# Reading a nanobody interface on VapC, one substitution at a time

The surface this nanobody covers on the bacterial ribonuclease VapC is built from helices and the loops beside them. The helices offer small alanines, aliphatic side chains and tryptophans, while the loops add aspartates and stretches of accessible backbone.

Target sequence: MLVLDTHVAVWWAGDPRRLGRAARARLAAAERLGIPAIVFWEIALLVRKRKLDLGMPVSAWTQAIQTVPRVEALPLTPEIAVRADELEMHHDPADRFIVATALRHGAPLVSKDRLMRSLRFVETIW

Starting nanobody: QVQLQESGGGLVQPGGSLRLSCAASGSISSVPYMGWYRQAPGKQREPVAISLLGGGTFYAEPVKGRFTISRDNAQNKVYLQMNSLKPEDTAVYYCWLYDFSAGRWSWGQGTQVTVSS

Computed backbone of the complex, before any changes:
């Protein structure tokens, strides 16, 4: 399984040329793609703030992406929420939930974010 | 900017079928999002069916199981197969595509669908 952060989920669905070359190859080969539930909230927030334009309602995008073969929405469980608070990393709550979700599934995180890629306790792909 | 032209609308009896076609002026093989919206009299334009480049689809609840979106990349066309039509499906239907990487969208001029006895 590969876990996708927010921008990777959007780029994979809509503009895979923005993905890093290694990330694109790994995403194409992976049998399972996990999207943390918090990613959908972050997408909705970015659209509301006009920092992201999907060209469609977020609810429509959310339903469509989950019909793609091998895509799974990964729930935010109480265990993941507690683990996210314990991580020794930067304070962004969405980033903490994303990393904790990847750790729960024992999965690499696909991310361009320099702070995410600097973490020593989670495998990152870009 | 890709230009879009719809065809295939018209008057049909309840329970009938129509196939809408949308011709694009350029290649659609790499277009990330495309689909069909509709606008009934006095209502806001709403999504009906959307296709993602990765193969995901959205159908509005009132049309699930009755409508099917499809692409023909070789001919640069998008279709909406509409079966089991109801009076509530009466609207102007718009073809739409969104180039997420360019941050731009294209709309067709619309085609009228009227479902009436």
């Amino acid at each position: 399984m590969l876990v996708l952060d927010t921008h990777v989920a959007v780029w994979w669905a809509g503009d895979p040329r923005r993905l890093g070359r290694a990330a694109r190859a790994r995403l194409a080969a992976a049998e399972r793609l996990g999207i943390p539930a918090i990613v959908f909230w972050e997408i909705a927030l970015l659209v509301r703030k006009r920092k992201l334009d999907l060209g469609m309602p977020v609810s429509a995008w959310t339903q469509a992406i989950q019909t793609v073969p091998r895509v799974e929405a990964l729930p935010l469980t109480p265990e993941i929420a507690v683990r996210a608070d314990e991580l020794e990393m930067h304070h962004d709550p969405a980033d903490r939930f994303i990393v904790a979700t990847a750790l729960r599934h024992g999965a690499p995180l696909v991310s361009k974010d320099r702070l995410m890629r600097s973490l020593r306790f989670v495998e990152t792909i870009w | 900017q890709v230009q879009l032209q719809e065809s295939g609308g018209g008057l049909v009896q309840p329970g009938g079928s129509l196939r809408l076609s949308c011709a694009a002026s350029g290649s659609i093989s790499s277009v990330p999002y495309m689909g069909w919206y509709r606008q009934a009299p006095g209502k806001q334009r709403e999504p009906v069916a959307i296709s993602l480049l990765g193969g995901g689809t959205f159908y509005a609840e009132p049309v699930k199981g009755r409508f099917t979106i499809s692409r023909d990349n070789a001919q640069n066309k998008v279709y909406l197969q509409m079966n089991s039509l109801k009076p509530e499906d009466t609207a102007v239907y718009y073809c739409w595509l969104y180039d997420f990487s360019a941050g731009r969208w294209s709309w067709g001029q619309g085609t009228q669908v009227t479902v009436s006895s």

Residues are numbered sequentially along each chain, with no antibody numbering scheme. Every structure and outcome here comes from computation, and none has been measured at the bench.

In the starting model, the binder's CDR1 lies near target Gly14, CDR2 runs along the helix carrying target Ala60 and Ala64, and CDR3 reaches the loops around target Asp15 and Gly55. Each mutant is compared with the working design, meaning the best sequence up to that point.

## Phe58→Leu

Benchmarked against the working design, Phe58→Leu ranks far lower for predicted binding. The binder's Phe58, in CDR2, rests against target Ala60 and Gln63. With leucine, the complex cannot be modelled reliably. Leucine is still hydrophobic, so the loss suggests that this stretch of helix suits a broad, flat ring.

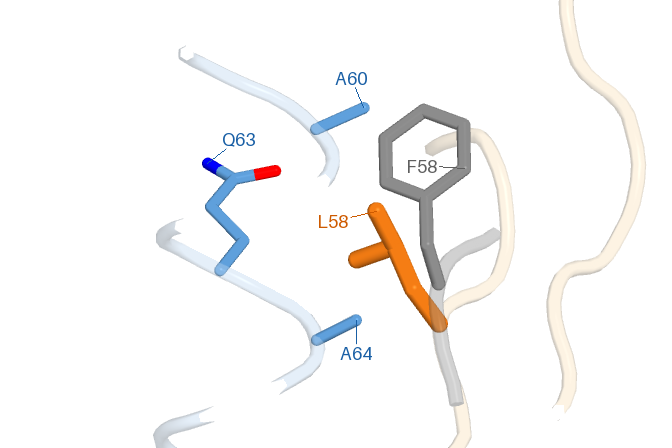
Phe58→Leu beside target Ala60, Gln63 and Ala64, with the old side chain in gray, the new one in orange and target residues in blue. These views use one predicted model apiece and draw its polar contacts as dashes; only those that persist from model to model count as bonds in the text.

## Thr57→Glu

The computed result for Thr57→Glu is essentially unaltered binding. This CDR2 residue forms a hydrogen bond to target Thr67 through its own backbone, and glutamate keeps it. A main-chain contact can survive a new side chain, which probably explains the tolerance. Threonine stays.

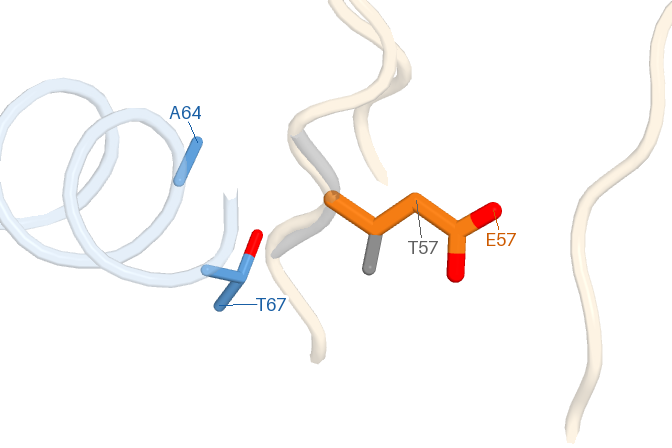
Thr57→Glu with target Ala64 and Thr67.

## Tyr33→Lys

With Tyr33→Lys, predicted affinity falls sharply. In CDR1, Tyr33 sits against target Gly14, Met56 and Trp61 and also forms a hydrogen bond with the tryptophan. The lysine mutant has no dependable placement on the target. A flexible, charged chain is plausibly a poor stand-in for a rigid ring among these largely nonpolar neighbours.

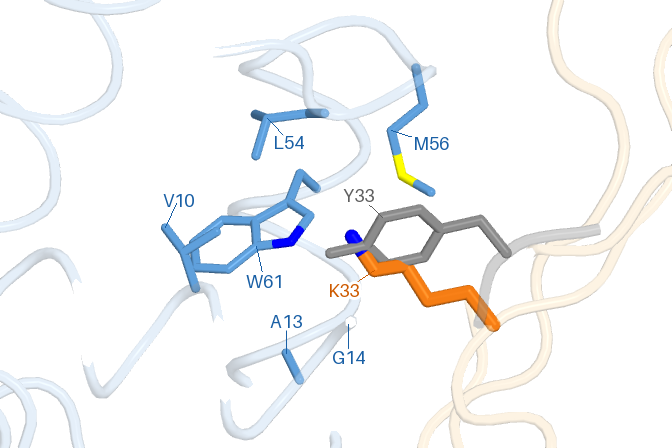
Tyr33→Lys with target Val10, Ala13, Gly14, Leu54, Met56 and Trp61.

## Tyr98→Leu

If Tyr98→Leu is made, the binder is expected to bind much worse. Tyr98, in CDR3, only grazes target Asp53 at this stage, and leucine makes no lasting contact at all. So faint a contact hardly explains so large a loss. The tyrosine may also help hold CDR3 in shape.

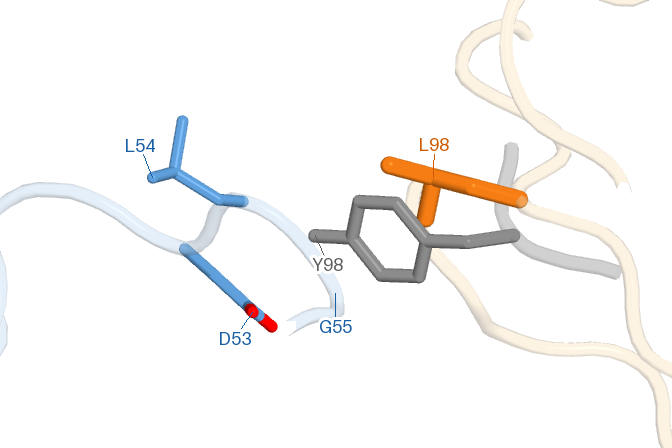
Tyr98→Leu next to target Asp53, Leu54 and Gly55.

## Tyr33→Met

Tyr33→Met is likely a major setback. Methionine is uncharged and could in principle nestle against target Met56 and Trp61, as the tyrosine does, yet no trustworthy complex emerges. Lysine's charge therefore seems not to be the whole problem, since both replacements lack the ring and its hydroxyl.

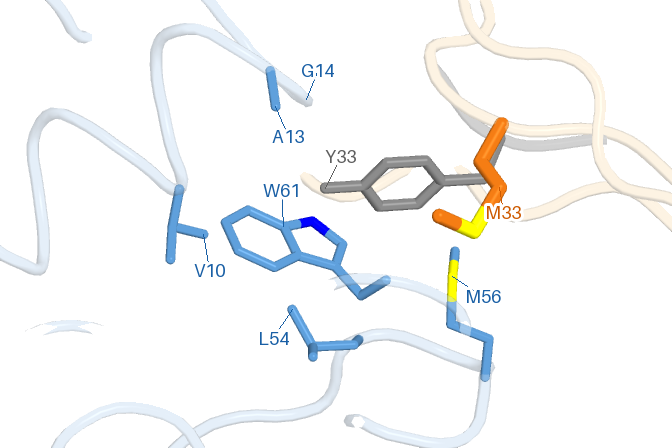
Tyr33→Met, laid onto the earlier design's pose, with target Val10, Ala13, Gly14, Leu54, Met56 and Trp61.

## Val31→Ile

Set against the working design, Val31→Ile ranks higher for predicted binding. Neither valine nor isoleucine holds a contact with the target from this CDR1 position, so direct contacts do not explain the gain. The extra carbon may help settle the loop that carries Tyr33.

The mutant becomes the working design. In its model, binder Tyr33 leans on target Ala13, and binder Tyr98 lies more fully along the target's Asp53 loop.

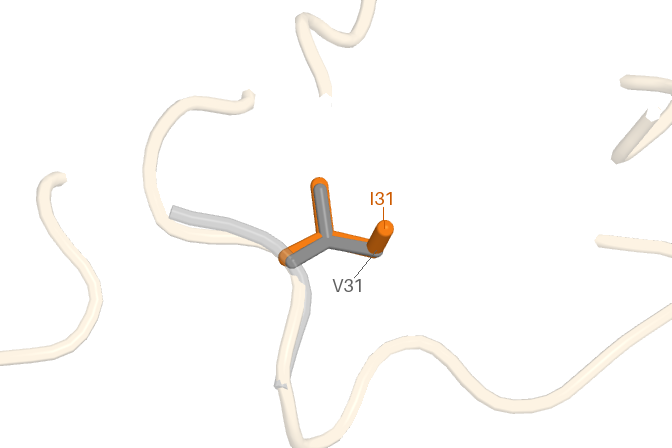
Val31→Ile, with no target residue close enough to be drawn.

## Tyr98→Asn

Weaker binding is computed for Tyr98→Asn. Tyr98 now covers target Asp53, Leu54 and Gly55 and forms a hydrogen bond to the backbone of Asp53. Asparagine offers only a hydrogen bond to the backbone of Leu54, and binder Phe100 also loses touch with target Leu52. Taken with the leucine result, this suggests that a smaller side chain, polar or not, cannot replace the ring.

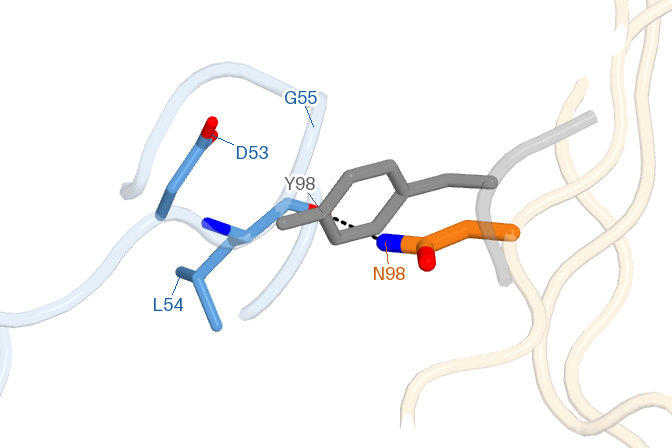
Tyr98→Asn alongside target Asp53, Leu54 and Gly55.

## Tyr33→Phe

Modifying the binder with Tyr33→Phe sends its predicted affinity steeply down. Tyrosine touches target Ala13, Met56 and Trp61, while the phenylalanine mutant finds no convincing binding position. Only the hydroxyl has been removed, so the hydrogen bond to Trp61 is probably central, and an aromatic ring alone appears insufficient.

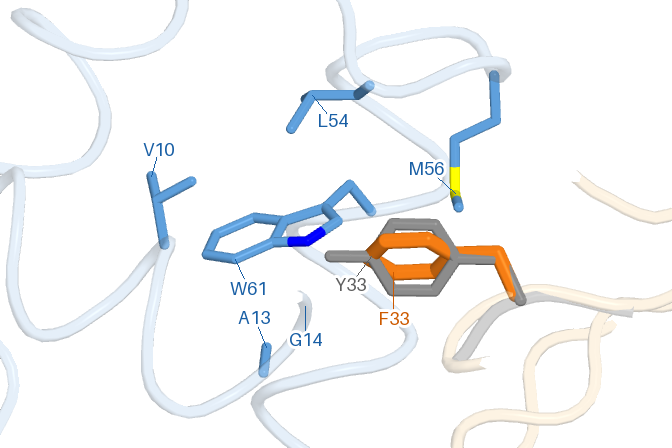
Tyr33→Phe, overlaid on the earlier design's pose, with target Val10, Ala13, Gly14, Leu54, Met56 and Trp61.

## Phe58→His

Make Phe58→His, and the binder is predicted to bind far worse. Histidine keeps the contacts with target Ala60 and Gln63, adds Ala64 and forms a hydrogen bond to Gln63.

The rest of the interface shifts, though. Binder Leu53 picks up target Pro16, and binder Phe100 trades target Asp15 for Asp53. Binder Pro47 leaves target Pro57, and Tyr98 loses its bond to the backbone of target Asp53. A smaller, more polar ring may seat the nanobody less well despite its new local contacts.

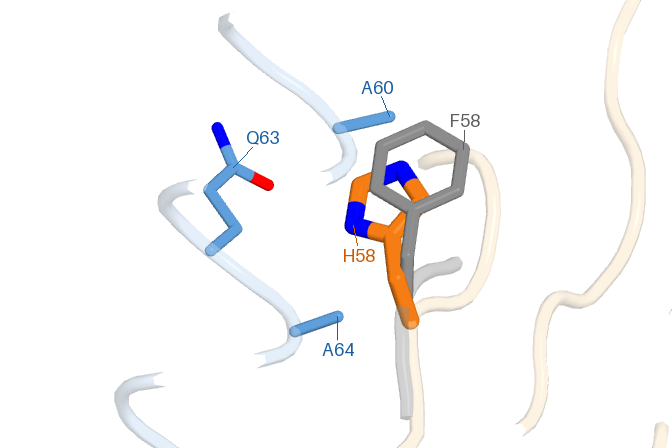
Phe58→His against target Ala60, Gln63 and Ala64.

## Tyr33→Met, with Ile31 in place

Tyr33→Met is likely a severe step backward on this background too. The tyrosine's fit against target Ala13, Met56 and Trp61 again gives way to a complex too uncertain to interpret. Whatever Ile31 contributes, it does not appear to make up for the missing ring and hydrogen bond.

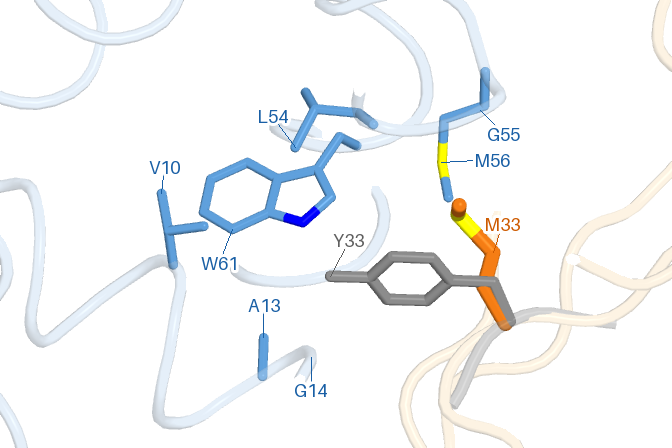
Tyr33→Met, placed on the earlier design's pose, with target Val10, Ala13, Gly14, Leu54, Gly55, Met56 and Trp61.

## Phe100→His

Compared with the working design, Phe100→His ranks about equally for predicted binding. In CDR3, Phe100 touches target Val10, Gly14, Asp15 and Leu52. Histidine instead forms a hydrogen bond to the backbone of Gly14 and leans on Arg17.

Binder Trp105 gains contacts with target Asp53 and Leu54, including a hydrogen bond to the aspartate, while binder Tyr98 lets go of Asp53 and Trp96 leaves target Met56. These exchanges seem to cancel, and phenylalanine is retained.

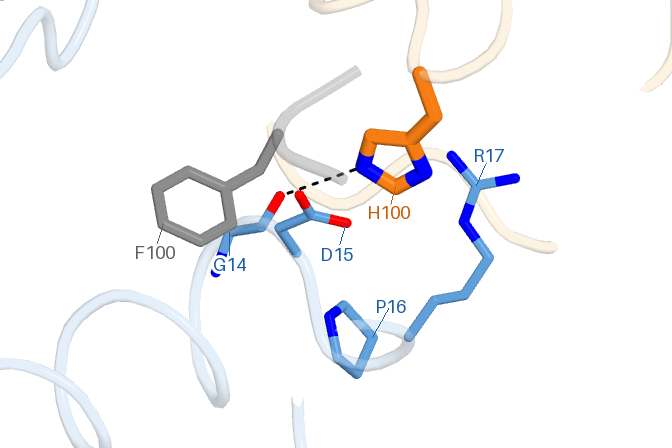
Phe100→His, with the old binder laid onto the new pose, near target Gly14, Asp15, Pro16 and Arg17.

## Phe58→Tyr

For Phe58→Tyr, the calculation gives weaker binding. The ring still meets target Ala60 and Gln63, but binder Tyr98 loses its hold on target Asp53 and Leu54. The local contacts show no cause, although the added hydroxyl may nudge the binder's seating. Tyrosine costs less than leucine or histidine did, consistent with a preference for a full-sized, nonpolar ring.

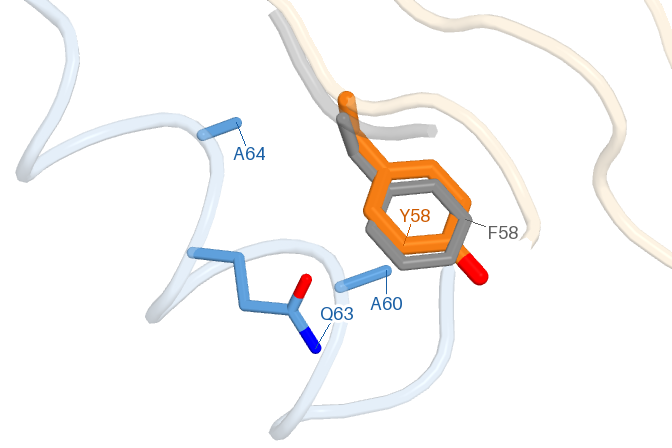
Phe58→Tyr with target Ala60, Gln63 and Ala64.

## Leu52→Arg

Changing the binder through Leu52→Arg makes its modelled affinity drop heavily. The binder's Leu52, in CDR2, fits against target Ala64 and Ile65, and the arginine mutant yields no credible docked structure. A long, charged side chain probably cannot be accommodated on this hydrophobic part of the helix.

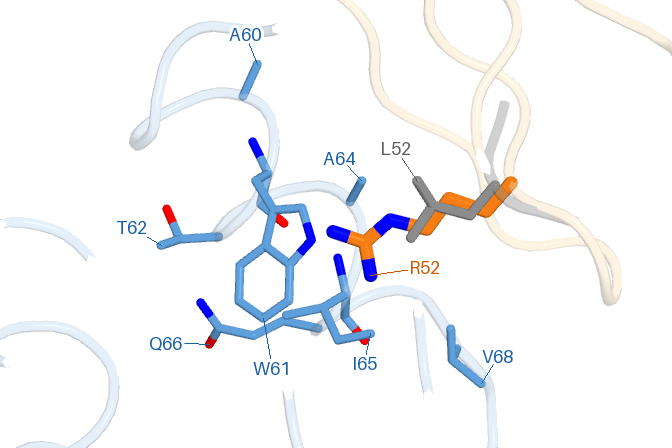
Binder Leu52→Arg, laid onto the earlier design's pose, with target Ala60, Trp61, Thr62, Ala64, Ile65, Gln66 and Val68.

## Gly54→Ile

If Gly54→Ile is introduced, the binder is expected to bind better. Glycine at this CDR2 position has no side chain and only brushes target Val68. Isoleucine reaches target Trp12, Ala13 and Val68, apparently covering a nonpolar patch that was left unused. This mutant, which also carries Ile31, becomes the working design.

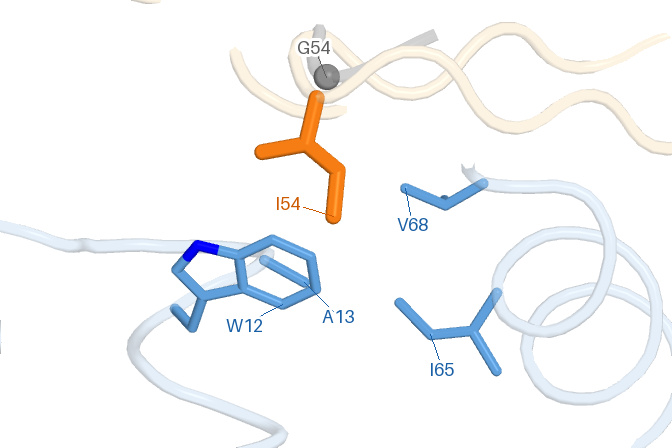
Gly54→Ile among target Trp12, Ala13, Ile65 and Val68.

## Ser30→Asp

Ser30→Asp is likely a wash. Ser30, in CDR1, makes no regular contact with the target, whereas aspartate forms a salt bridge with target Arg17. Such pairs often yield little on a protein surface, because both charges are already well solvated, and that may be the case here. Serine stays.

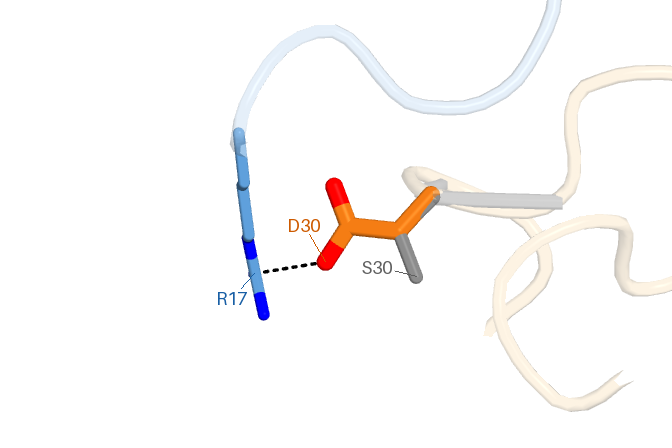
Ser30→Asp with target Arg17.

## Phe100→Gly

Benchmarked against the working design, Phe100→Gly comes out about level for predicted binding. The ring's contacts with target Val10, Gly14, Asp15 and Leu52 shrink to a light touch on Asp15.

Binder Tyr37 gains a hydrogen bond to the backbone of target Gly55, and binder Trp105 settles against target Leu54 and Gly55. Meanwhile, binder Tyr33 loses its packing against target Trp61, Trp96 leaves target Met56, and Tyr98 drops its bond to the target's Asp53 backbone. As with histidine, rearrangement seems to compensate, and the substitution is not kept.

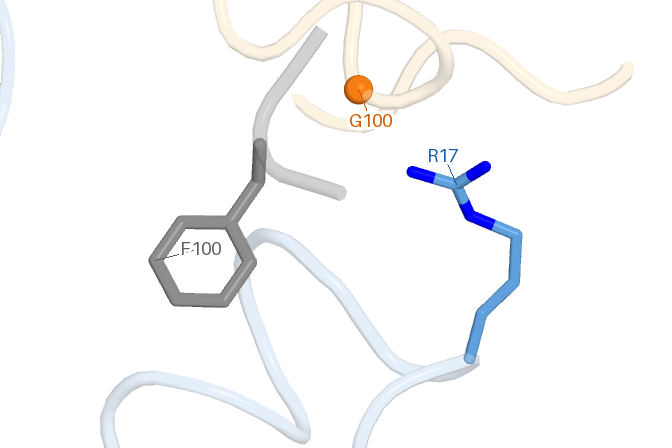
Phe100→Gly, with the old binder laid onto the new pose, near target Arg17.

## Phe100→Tyr

The computation for Phe100→Tyr shows binding roughly unchanged. Tyrosine keeps the contacts with target Val10, Gly14 and Asp15 but not Leu52, and binder Tyr98 loses its packing against target Asp53. The hydroxyl finds no hydrogen-bond partner on the target. This position appears permissive, and phenylalanine remains.

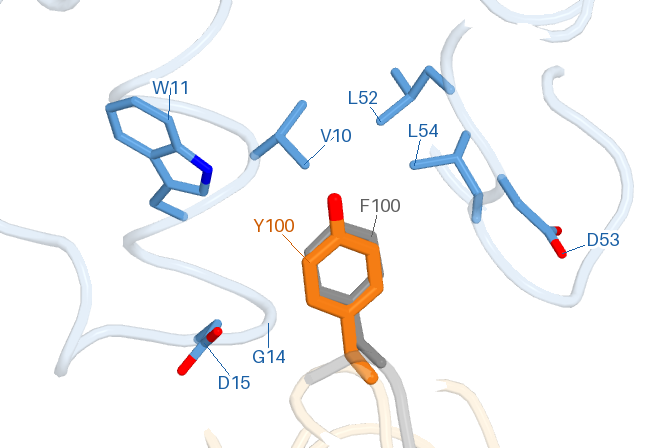
Phe100→Tyr with target Val10, Trp11, Gly14, Asp15, Leu52, Asp53 and Leu54.

## The resulting nanobody

The best design overall carries Val31→Ile + Gly54→Ile. It ranks far above the starting nanobody for predicted binding, and its interface is modelled with confidence.

Final sequence: QVQLQESGGGLVQPGGSLRLSCAASGSISSIPYMGWYRQAPGKQREPVAISLLIGGTFYAEPVKGRFTISRDNAQNKVYLQMNSLKPEDTAVYYCWLYDFSAGRWSWGQGTQVTVSS

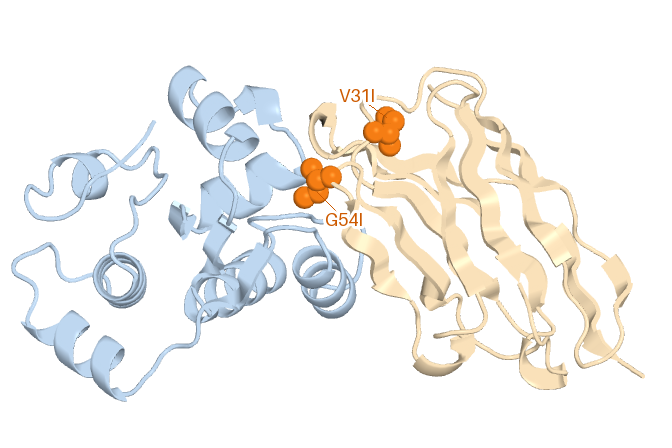
The whole final complex, with the target in pale blue, the binder in pale orange and the side chains that differ from the start as orange spheres.

## What this VapC surface wants from a binder

The predictions favor an interface built on specific aromatics. Binder position 33 wants tyrosine, with its ring against target Ala13, Met56 and Trp61 and a hydrogen bond to Trp61. Position 58 prefers phenylalanine over target Ala60 and Gln63. Position 98 does best with tyrosine along the target loop from Asp53 to Gly55.

Around them, the models favor aliphatic side chains: binder Leu52 against target Ala64 and Ile65, and binder Ile54 against target Trp12, Ala13 and Val68. Isoleucine is also preferred to valine at binder position 31, probably for an indirect reason. Binder Pro32, Pro47, Ile50, Trp96 and Ser101 touch the target too, but their preferences are untested.

Binder positions 30, 57 and 100 tolerate the substitutions tried, with no predicted gain. The changes to avoid are a long positive side chain at 33 or 52, a smaller residue in place of the ring at 33, 58 or 98, and removing the hydroxyl at 33 or adding one at 58. On this surface, the predictions reward covering spare hydrophobic area more than adding a salt bridge or an isolated hydrogen bond.